The target was a DUF317 domain-containing protein from Actinomycetes.

Target sequence: MDRRELFTLLRGSGVAESELWIEGVHEPRTSPTEFLFLRKGENGWDTGVAERGVWHVITSSPDEDTACARLLRLAQP

Starting minibinder sequence: NSLAEREKAERDEREARPIRVAAIDFSFGVFENVERISKADLRRHKEELKRIIQEHERARAKYPDYAKTFQWLINFVELAIEAVDARLAQ

Folding the sequences together gives this model.
């Protein structure tokens, strides 16, 4: 699974655009809303939650497929 | 009444944010270090992770406008518990 597939799946499952920040796919510039993020890290991909402009990395993954699976897991209802 | 609603929303966020931040910091620390922490400590940490889930479930009910963010944290804490269980099974 890649980031575009992840975004499509999350949007199809009802996750709002304002609740997501996915590097290279969907990067809203401003939101006071809390959001889940996936971004490129130093040696892989970082997944986490952002609140009021503070980004908390929850986990790092060595590849995009693993990182996407982790974000999908966090976004489950 | 938009003033009262705004004041309540700001109070709710102020009360709820430390809960979420503390849960992220603790759960990330356990998850990131699961292979380096002793099994005895991991058993104690698992009980704290369970308590954090219960706290977030109560907060989700108490602050319905923030229910989704509390659910995201519940899902992360469950992931951390899975990592602990995998280590304890070794």
């Amino acid at each position: 699974m890649d980031r575009r597939e992840l975004f499509t799946l999350l949007r199809g499952s009802g996750v709002a655009e304002s609740e997501l920040w996915i590097e290279g796919v969907h990067e809203p510039r401003t939101s006071p809303t809390e959001f889940l993020f996936l971004r490129k890290g130093e040696n892989g991909w970082d997944t986490g939650v952002a609140e009021r402009g503070v980004w908390h990395v929850i986990t790092s993954s060595p590849d995009e497929d693993t990182a996407c699976a982790r974000l999908l897991r966090l976004a489950q209802p | 009444n938009s003033l009262a609603e705004r004041e309540k929303a700001e109070r709710d966020e102020r009360e709820a944010r430390p809960i979420r931040v503390a849960a992220i910091d603790f759960s990330f620390g356990v998850f990131e270090n699961v292979e380096r922490i002793s099994k005895a400590d991991l058993r104690r940490h698992k009980e704290e992770l369970k308590r954090i889930i219960q706290e977030h479930e109560r907060a989700r009910a108490k602050y319905p406008d923030y229910a989704k963010t509390f659910q995201w944290l519940i899902n992360f804490v469950e992931l951390a518990i899975e990592a602990v269980d995998a280590r304890l099974a070794q």

All structures and binding changes described here were computational predictions, and none was checked by measurement.

The first variant combined N75V and E78Q in the binder's helix 3. N75 had hydrogen-bonded to the backbone of target L74 and Q76, while E78 only grazed target R73. With these mutations, the binder was predicted to bind far less avidly, and the starting design remained the baseline. The variant could not be placed reliably on the target. Valine may have been unable to replace the lost hydrogen bonds with other contacts, but its effect could not be separated from that of E78Q.

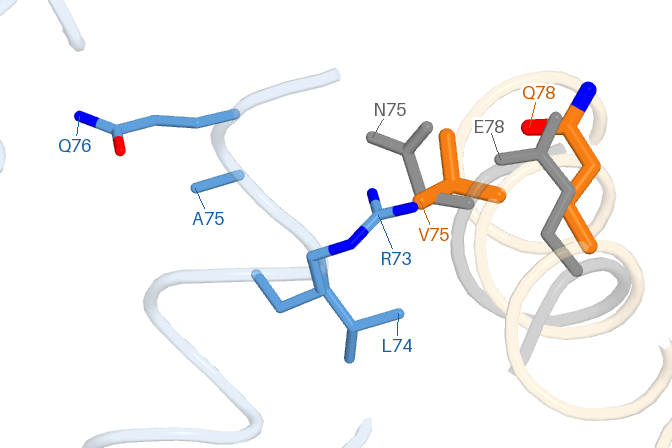
N75V and E78Q beside target R73, L74, A75 and Q76, with old side chains in gray, new ones in orange and target residues in blue. These views use one predicted model apiece and draw its polar contacts as dashes; the discussion ignores those that don't recur across predictions.

Next came R17M in helix 1, where the arginine had formed a salt bridge with target E51 while lying near the like charge of target R52. The prediction was essentially no change in binding, and the mutation was dropped. Methionine rested against E51, so losing an attraction and a repulsion together may have evened out.

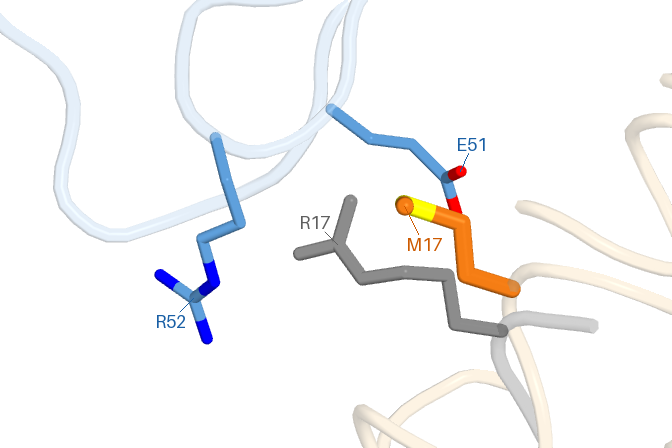
R17M with target E51 and R52.

V21I in helix 1 was paired with D65N in a loop. V21 had scarcely reached target E51 and H56, and D65 had no steady partner. Against the baseline, this variant was predicted to be the stronger binder, and both mutations were kept. I21 settled against H56, N65 still had no steady partner, and binder E13 lost its salt bridge to target R52. Isoleucine's extra carbon plausibly improved the fit, although removing the charge at position 65 could also have mattered.

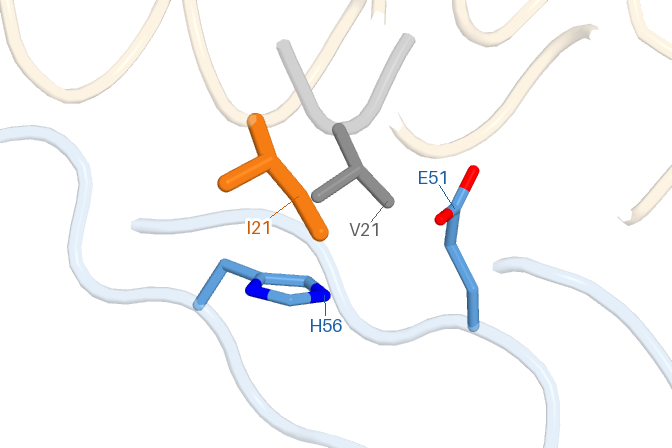
V21I with target E51 and H56.

F28Q replaced a helix 1 phenylalanine that lay against I58 and T59 on a target strand. With glutamine there, the binder was expected to bind more avidly, and this became the baseline. Q28 still touched I58 and added hydrogen bonds to the backbone of target V57 and I58. An exposed strand backbone offers polar groups that a phenyl ring cannot satisfy, which probably explained the preference.

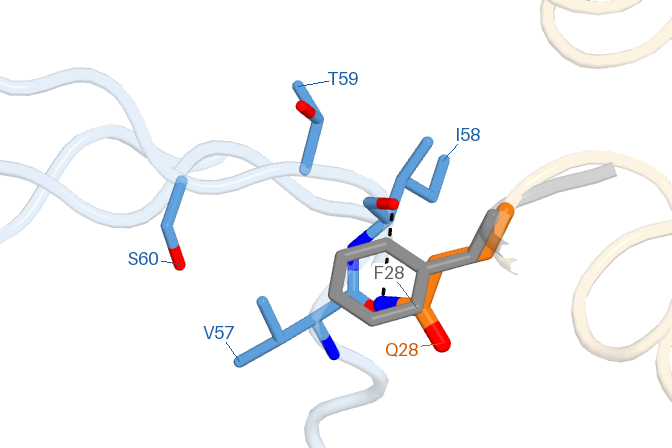
F28Q with target V57, I58, T59 and S60.

The next variant carried R20I in helix 1 and K50Y in helix 2. R20 had formed a salt bridge with target E51, whereas K50 made no lasting target contact. The prediction was greatly enhanced binding, and both mutations entered the baseline. I20 nestled against target E51 and H56, while Y50 stayed off the interface. Nearby, binder R17 gained a salt bridge to E51 and contact with target V54, binder Y66 met E51, and binder E13 no longer sat near that glutamate's like charge. A compact nonpolar residue may have let this whole patch fit better, though R20I was never tested alone.

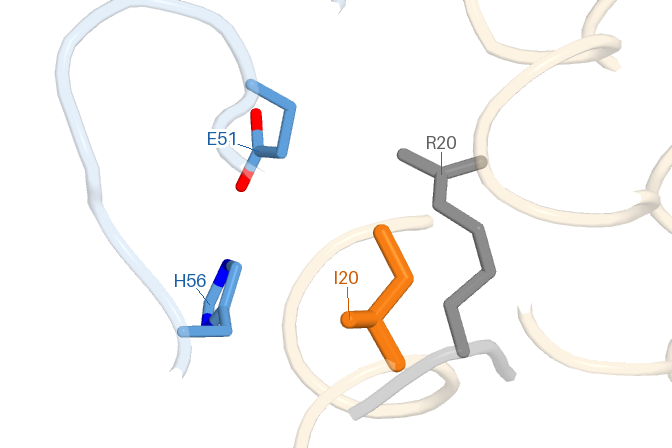
R20I with target E51 and H56.

A67L and L79V both fell in helix 3, where A67 had brushed target E34 and L79 had leaned on target R73. This variant was predicted to bind about as well as the baseline and was set aside. Each new residue kept its predecessor's contact, suggesting that neither site demanded an exact size.

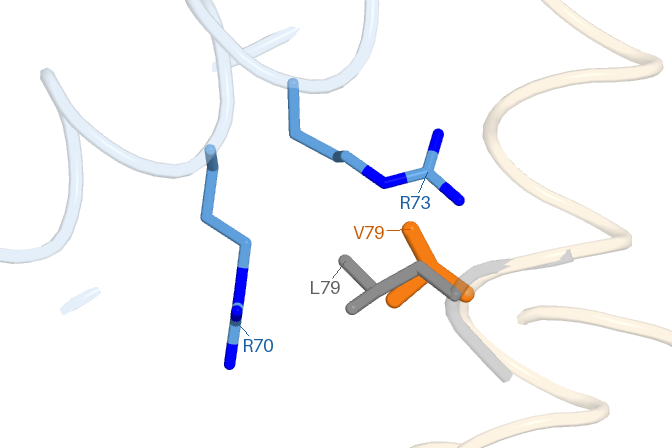
L79V with target R70 and R73.

I21V and Q28R revisited helix 1. I21 had rested on target H56, and Q28 had hydrogen-bonded to the backbone of target V57 and I58. With both changed, the binder was expected to bind much as before, so the baseline stood. V21 hardly reached H56, while R28 kept the bond to V57 and still touched I58. Arginine apparently could serve as the donor too, and the result cast some doubt on how much I21 contributed alone.

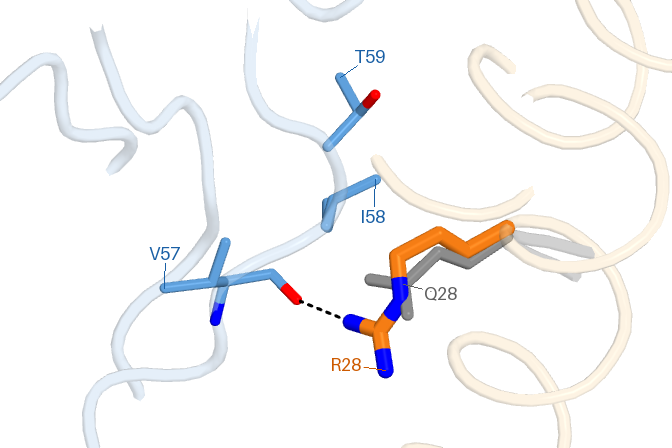
Q28R with target V57, I58 and T59.

F76W enlarged a helix 3 ring that sat against target I58, T59 and L74. The computed effect on binding was negligible, and phenylalanine stayed. Tryptophan touched the same residues, so this largely nonpolar patch seemed to accept a bigger ring without rewarding it.

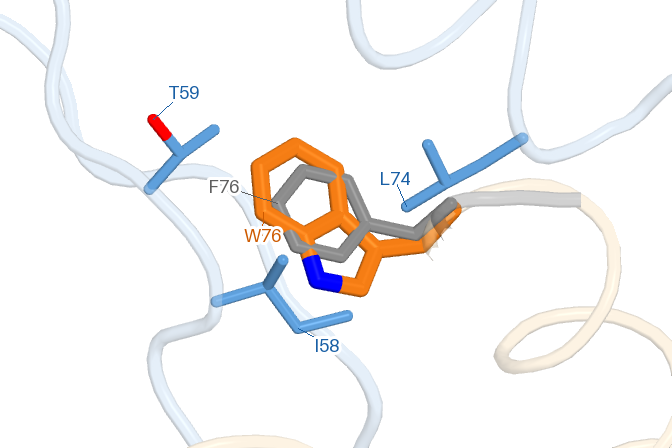
F76W with target I58, T59 and L74.

L79V was then tried alone, shortening the leucine beside target R73. It was modelled as about as good a binder as the baseline and was not retained. Valine still reached R73. As in the earlier pairing with A67L, binder F31 gained contact with target T59 while binder Q28 lost its packing against target I58, perhaps an even trade.

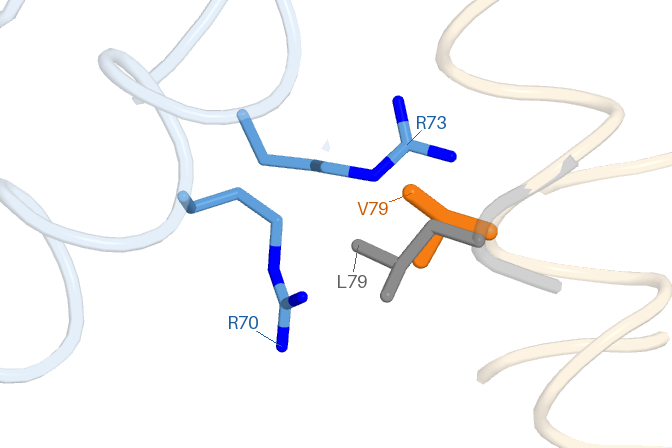
L79V on its own, with target R70 and R73.

R17I was combined with the loop mutation Y66H. R17 had formed a salt bridge with target E51 and touched target V54, while Y66 lay against target E51 and R52. With this pair, the binder was predicted to bind less avidly, and neither mutation was kept. I17 touched E51 and H66 hydrogen-bonded to it, but the salt bridge to E51 was gone and binder I20 lost contact with target H56. Since R17M had been tolerated, albeit in an earlier baseline, losing arginine was not necessarily the cause. Isoleucine's branched shape or the smaller ring at position 66 could also have disturbed the fit.

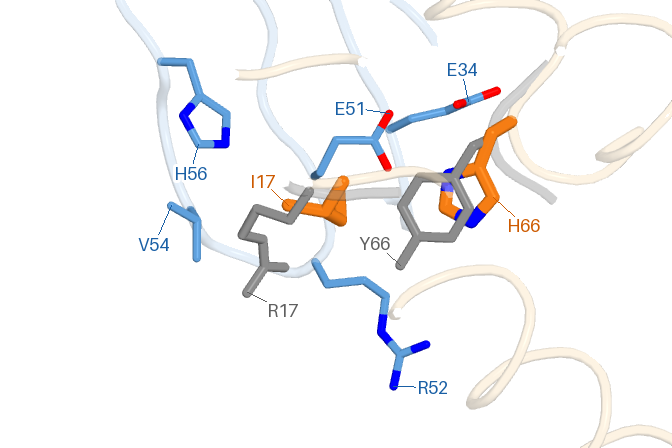
R17I and Y66H with target E34, E51, R52, V54 and H56.

I20V trimmed the side chain lying against target E51 and H56. The prediction showed little effect on binding, so isoleucine stayed. Valine held on to H56 alone, and binder Y66 gained a hydrogen bond to E51. A smaller nonpolar residue appeared sufficient here.

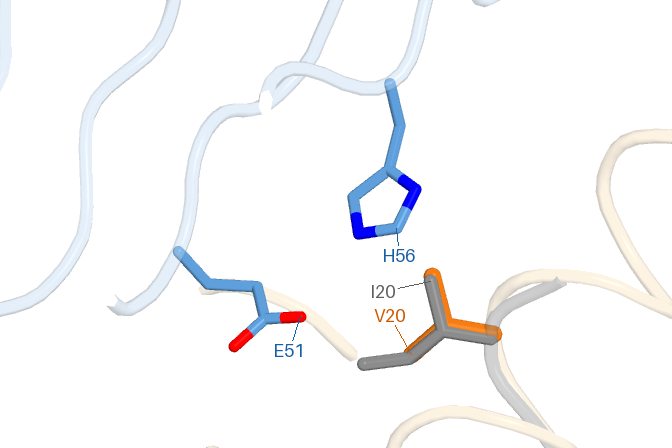
I20V with target E51 and H56.

N75W and L79D altered the asparagine that bonded to the backbone of target L74 and Q76, and the leucine next to target R73. Relative to the baseline, predicted binding was about equal, and the pair was dropped. W75 spread over target A75, Q76 and P77, and D79 formed a salt bridge with R73. These gains may have offset the loss of the asparagine's hydrogen bonds, along with binder Q28's bond to target V57 and binder F76's contact with L74.

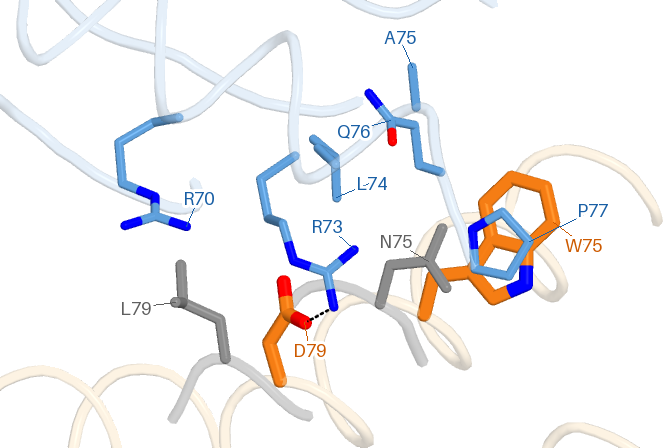
N75W and L79D with target R70, R73, L74, A75, Q76 and P77.

W72V and E82Q also lay in helix 3. W72 had spanned target E19, E34, F35, L36 and V49, and E82 had formed a salt bridge with target R73. With both mutations, the binder was expected to bind about as before, and the baseline was unchanged. V72 touched target L36, V49 and L74, while Q82 only skimmed R73. The contacts did not readily explain such tolerance, though the nonpolar contacts that valine preserved may have been the important ones.

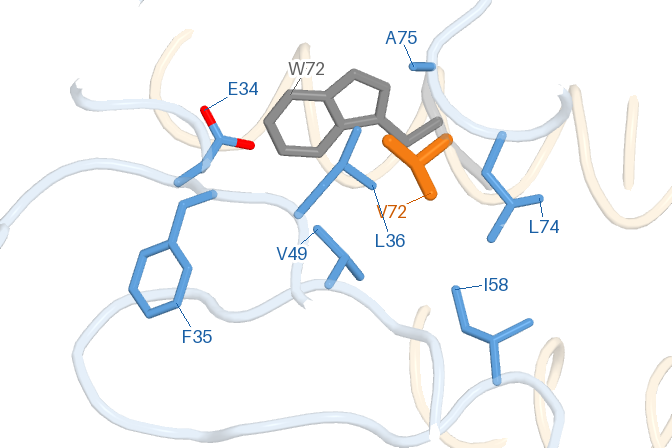
W72V with target E34, F35, L36, V49, I58, L74 and A75.

E78D and L79A shortened neighbouring residues near target R73, which E78 had grazed and L79 had pressed against. Predicted binding hardly moved, and neither was adopted. D78 remained marginal and even alanine reached R73, suggesting that leucine's bulk added little.

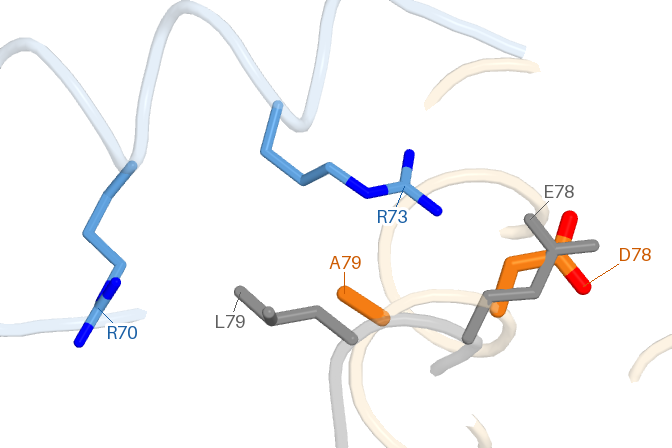
L79A and E78D with target R70 and R73.

E82D shortened the acidic side chain paired with target R73. The variant was computed to be roughly the baseline's equal and was not carried forward. Aspartate preserved the salt bridge, probably because the long, flexible arginine could accommodate either length.

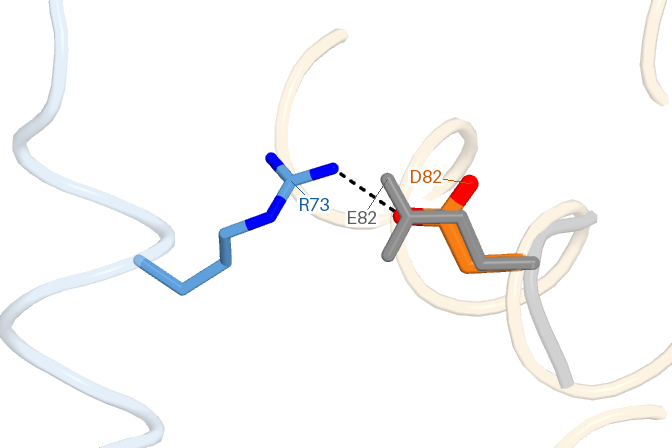
E82D with target R73.

E32H in helix 1 came with T69Y in helix 3. E32 had lightly touched target I58, T59 and S60. T69 had hydrogen-bonded to target E34 through both backbone and side chain, and lay against target V49. With these mutations, the binder was predicted to bind far less avidly, and both were discarded. H32 hydrogen-bonded to T59, while Y69 touched target E34, V49 and E51 but lacked threonine's hydrogen bonds. Binder I20 also lost its contacts with target E51 and H56, and binder R17 left target V54. The bulky tyrosine may have wedged this region apart, although E32H could have shared the blame.

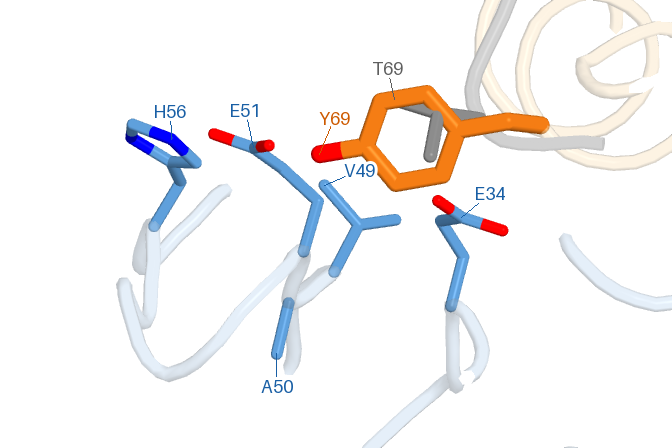
T69Y with target E34, V49, A50, E51 and H56.

A67N put a polar side chain where alanine had just reached target E34. The prediction was no appreciable change in binding, and alanine stayed. Asparagine's contact was equally faint, as would suit a position at the rim of the interface.

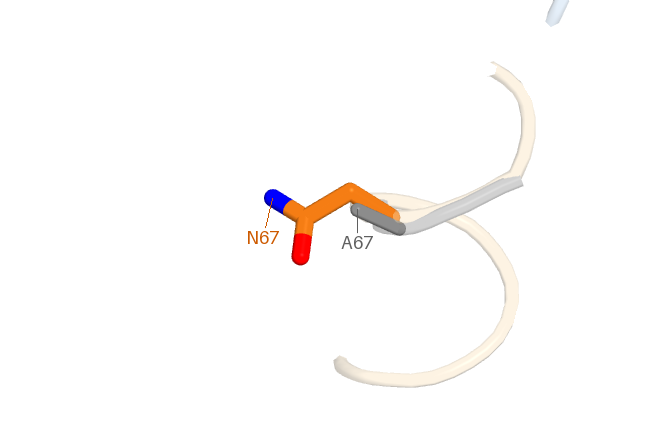
A67N, with no target residue near enough to be drawn.

E32T and A67K changed residues that had only brushed the target, E32 at I58, T59 and S60, and A67 at E34. Compared with the baseline, this variant was predicted to bind about equally well and was not kept. T32 had no steady partner, and K67 formed no salt bridge with E34. Opposite charges probably gained little without a geometry that brought them together.

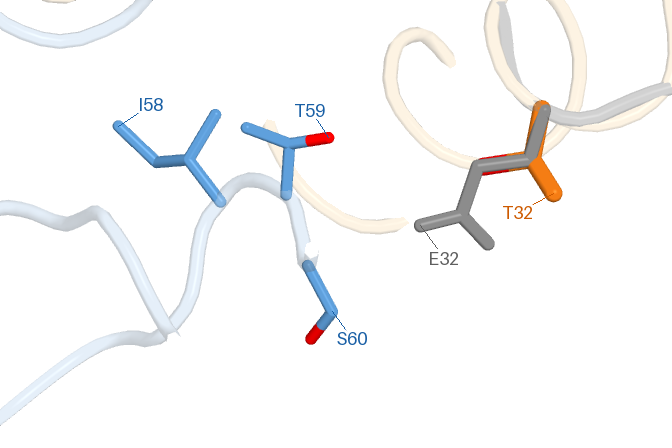
E32T with target I58, T59 and S60.

The best design overall carried R20I, V21I, F28Q, K50Y and D65N. It was predicted to bind far better than the starting design, with a confidently modelled interface.

Final sequence: NSLAEREKAERDEREARPIIIAAIDFSQGVFENVERISKADLRRHKEELYRIIQEHERARAKYPNYAKTFQWLINFVELAIEAVDARLAQ

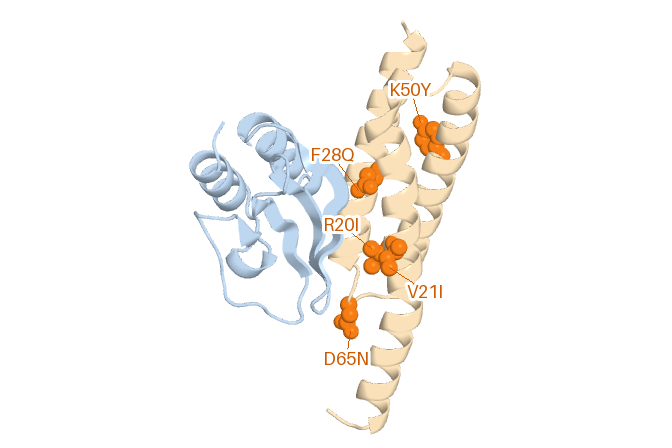
The final complex, with the target in pale blue, the binder in pale orange and side chains that differ from the start as orange spheres.

Taken together, the predictions favored a binder whose helix 1 laid compact nonpolar side chains at positions 20, 21 and 24 against target H56, with R17 and loop residue Y66 beside target E51. At position 28 they favored a hydrogen-bond donor facing the target backbone at V57 and I58, the only gain traced to a single mutation.

In helix 3, the favored design kept a small hydrogen-bonding threonine at 69 against target E34, nonpolar residues at 72 and 76 over target L36, V49, I58 and L74, and an asparagine at 75 bonded to the target backbone. Binder K68 and E82 paired with target E19 and R73 respectively, though position 82 tolerated substitution, as did 67 and 79. The changes to avoid were N75V with E78Q, E32H with T69Y and, less severely, R17I with Y66H. Each pair lowered predicted binding, and in none could the loss be assigned to one mutation.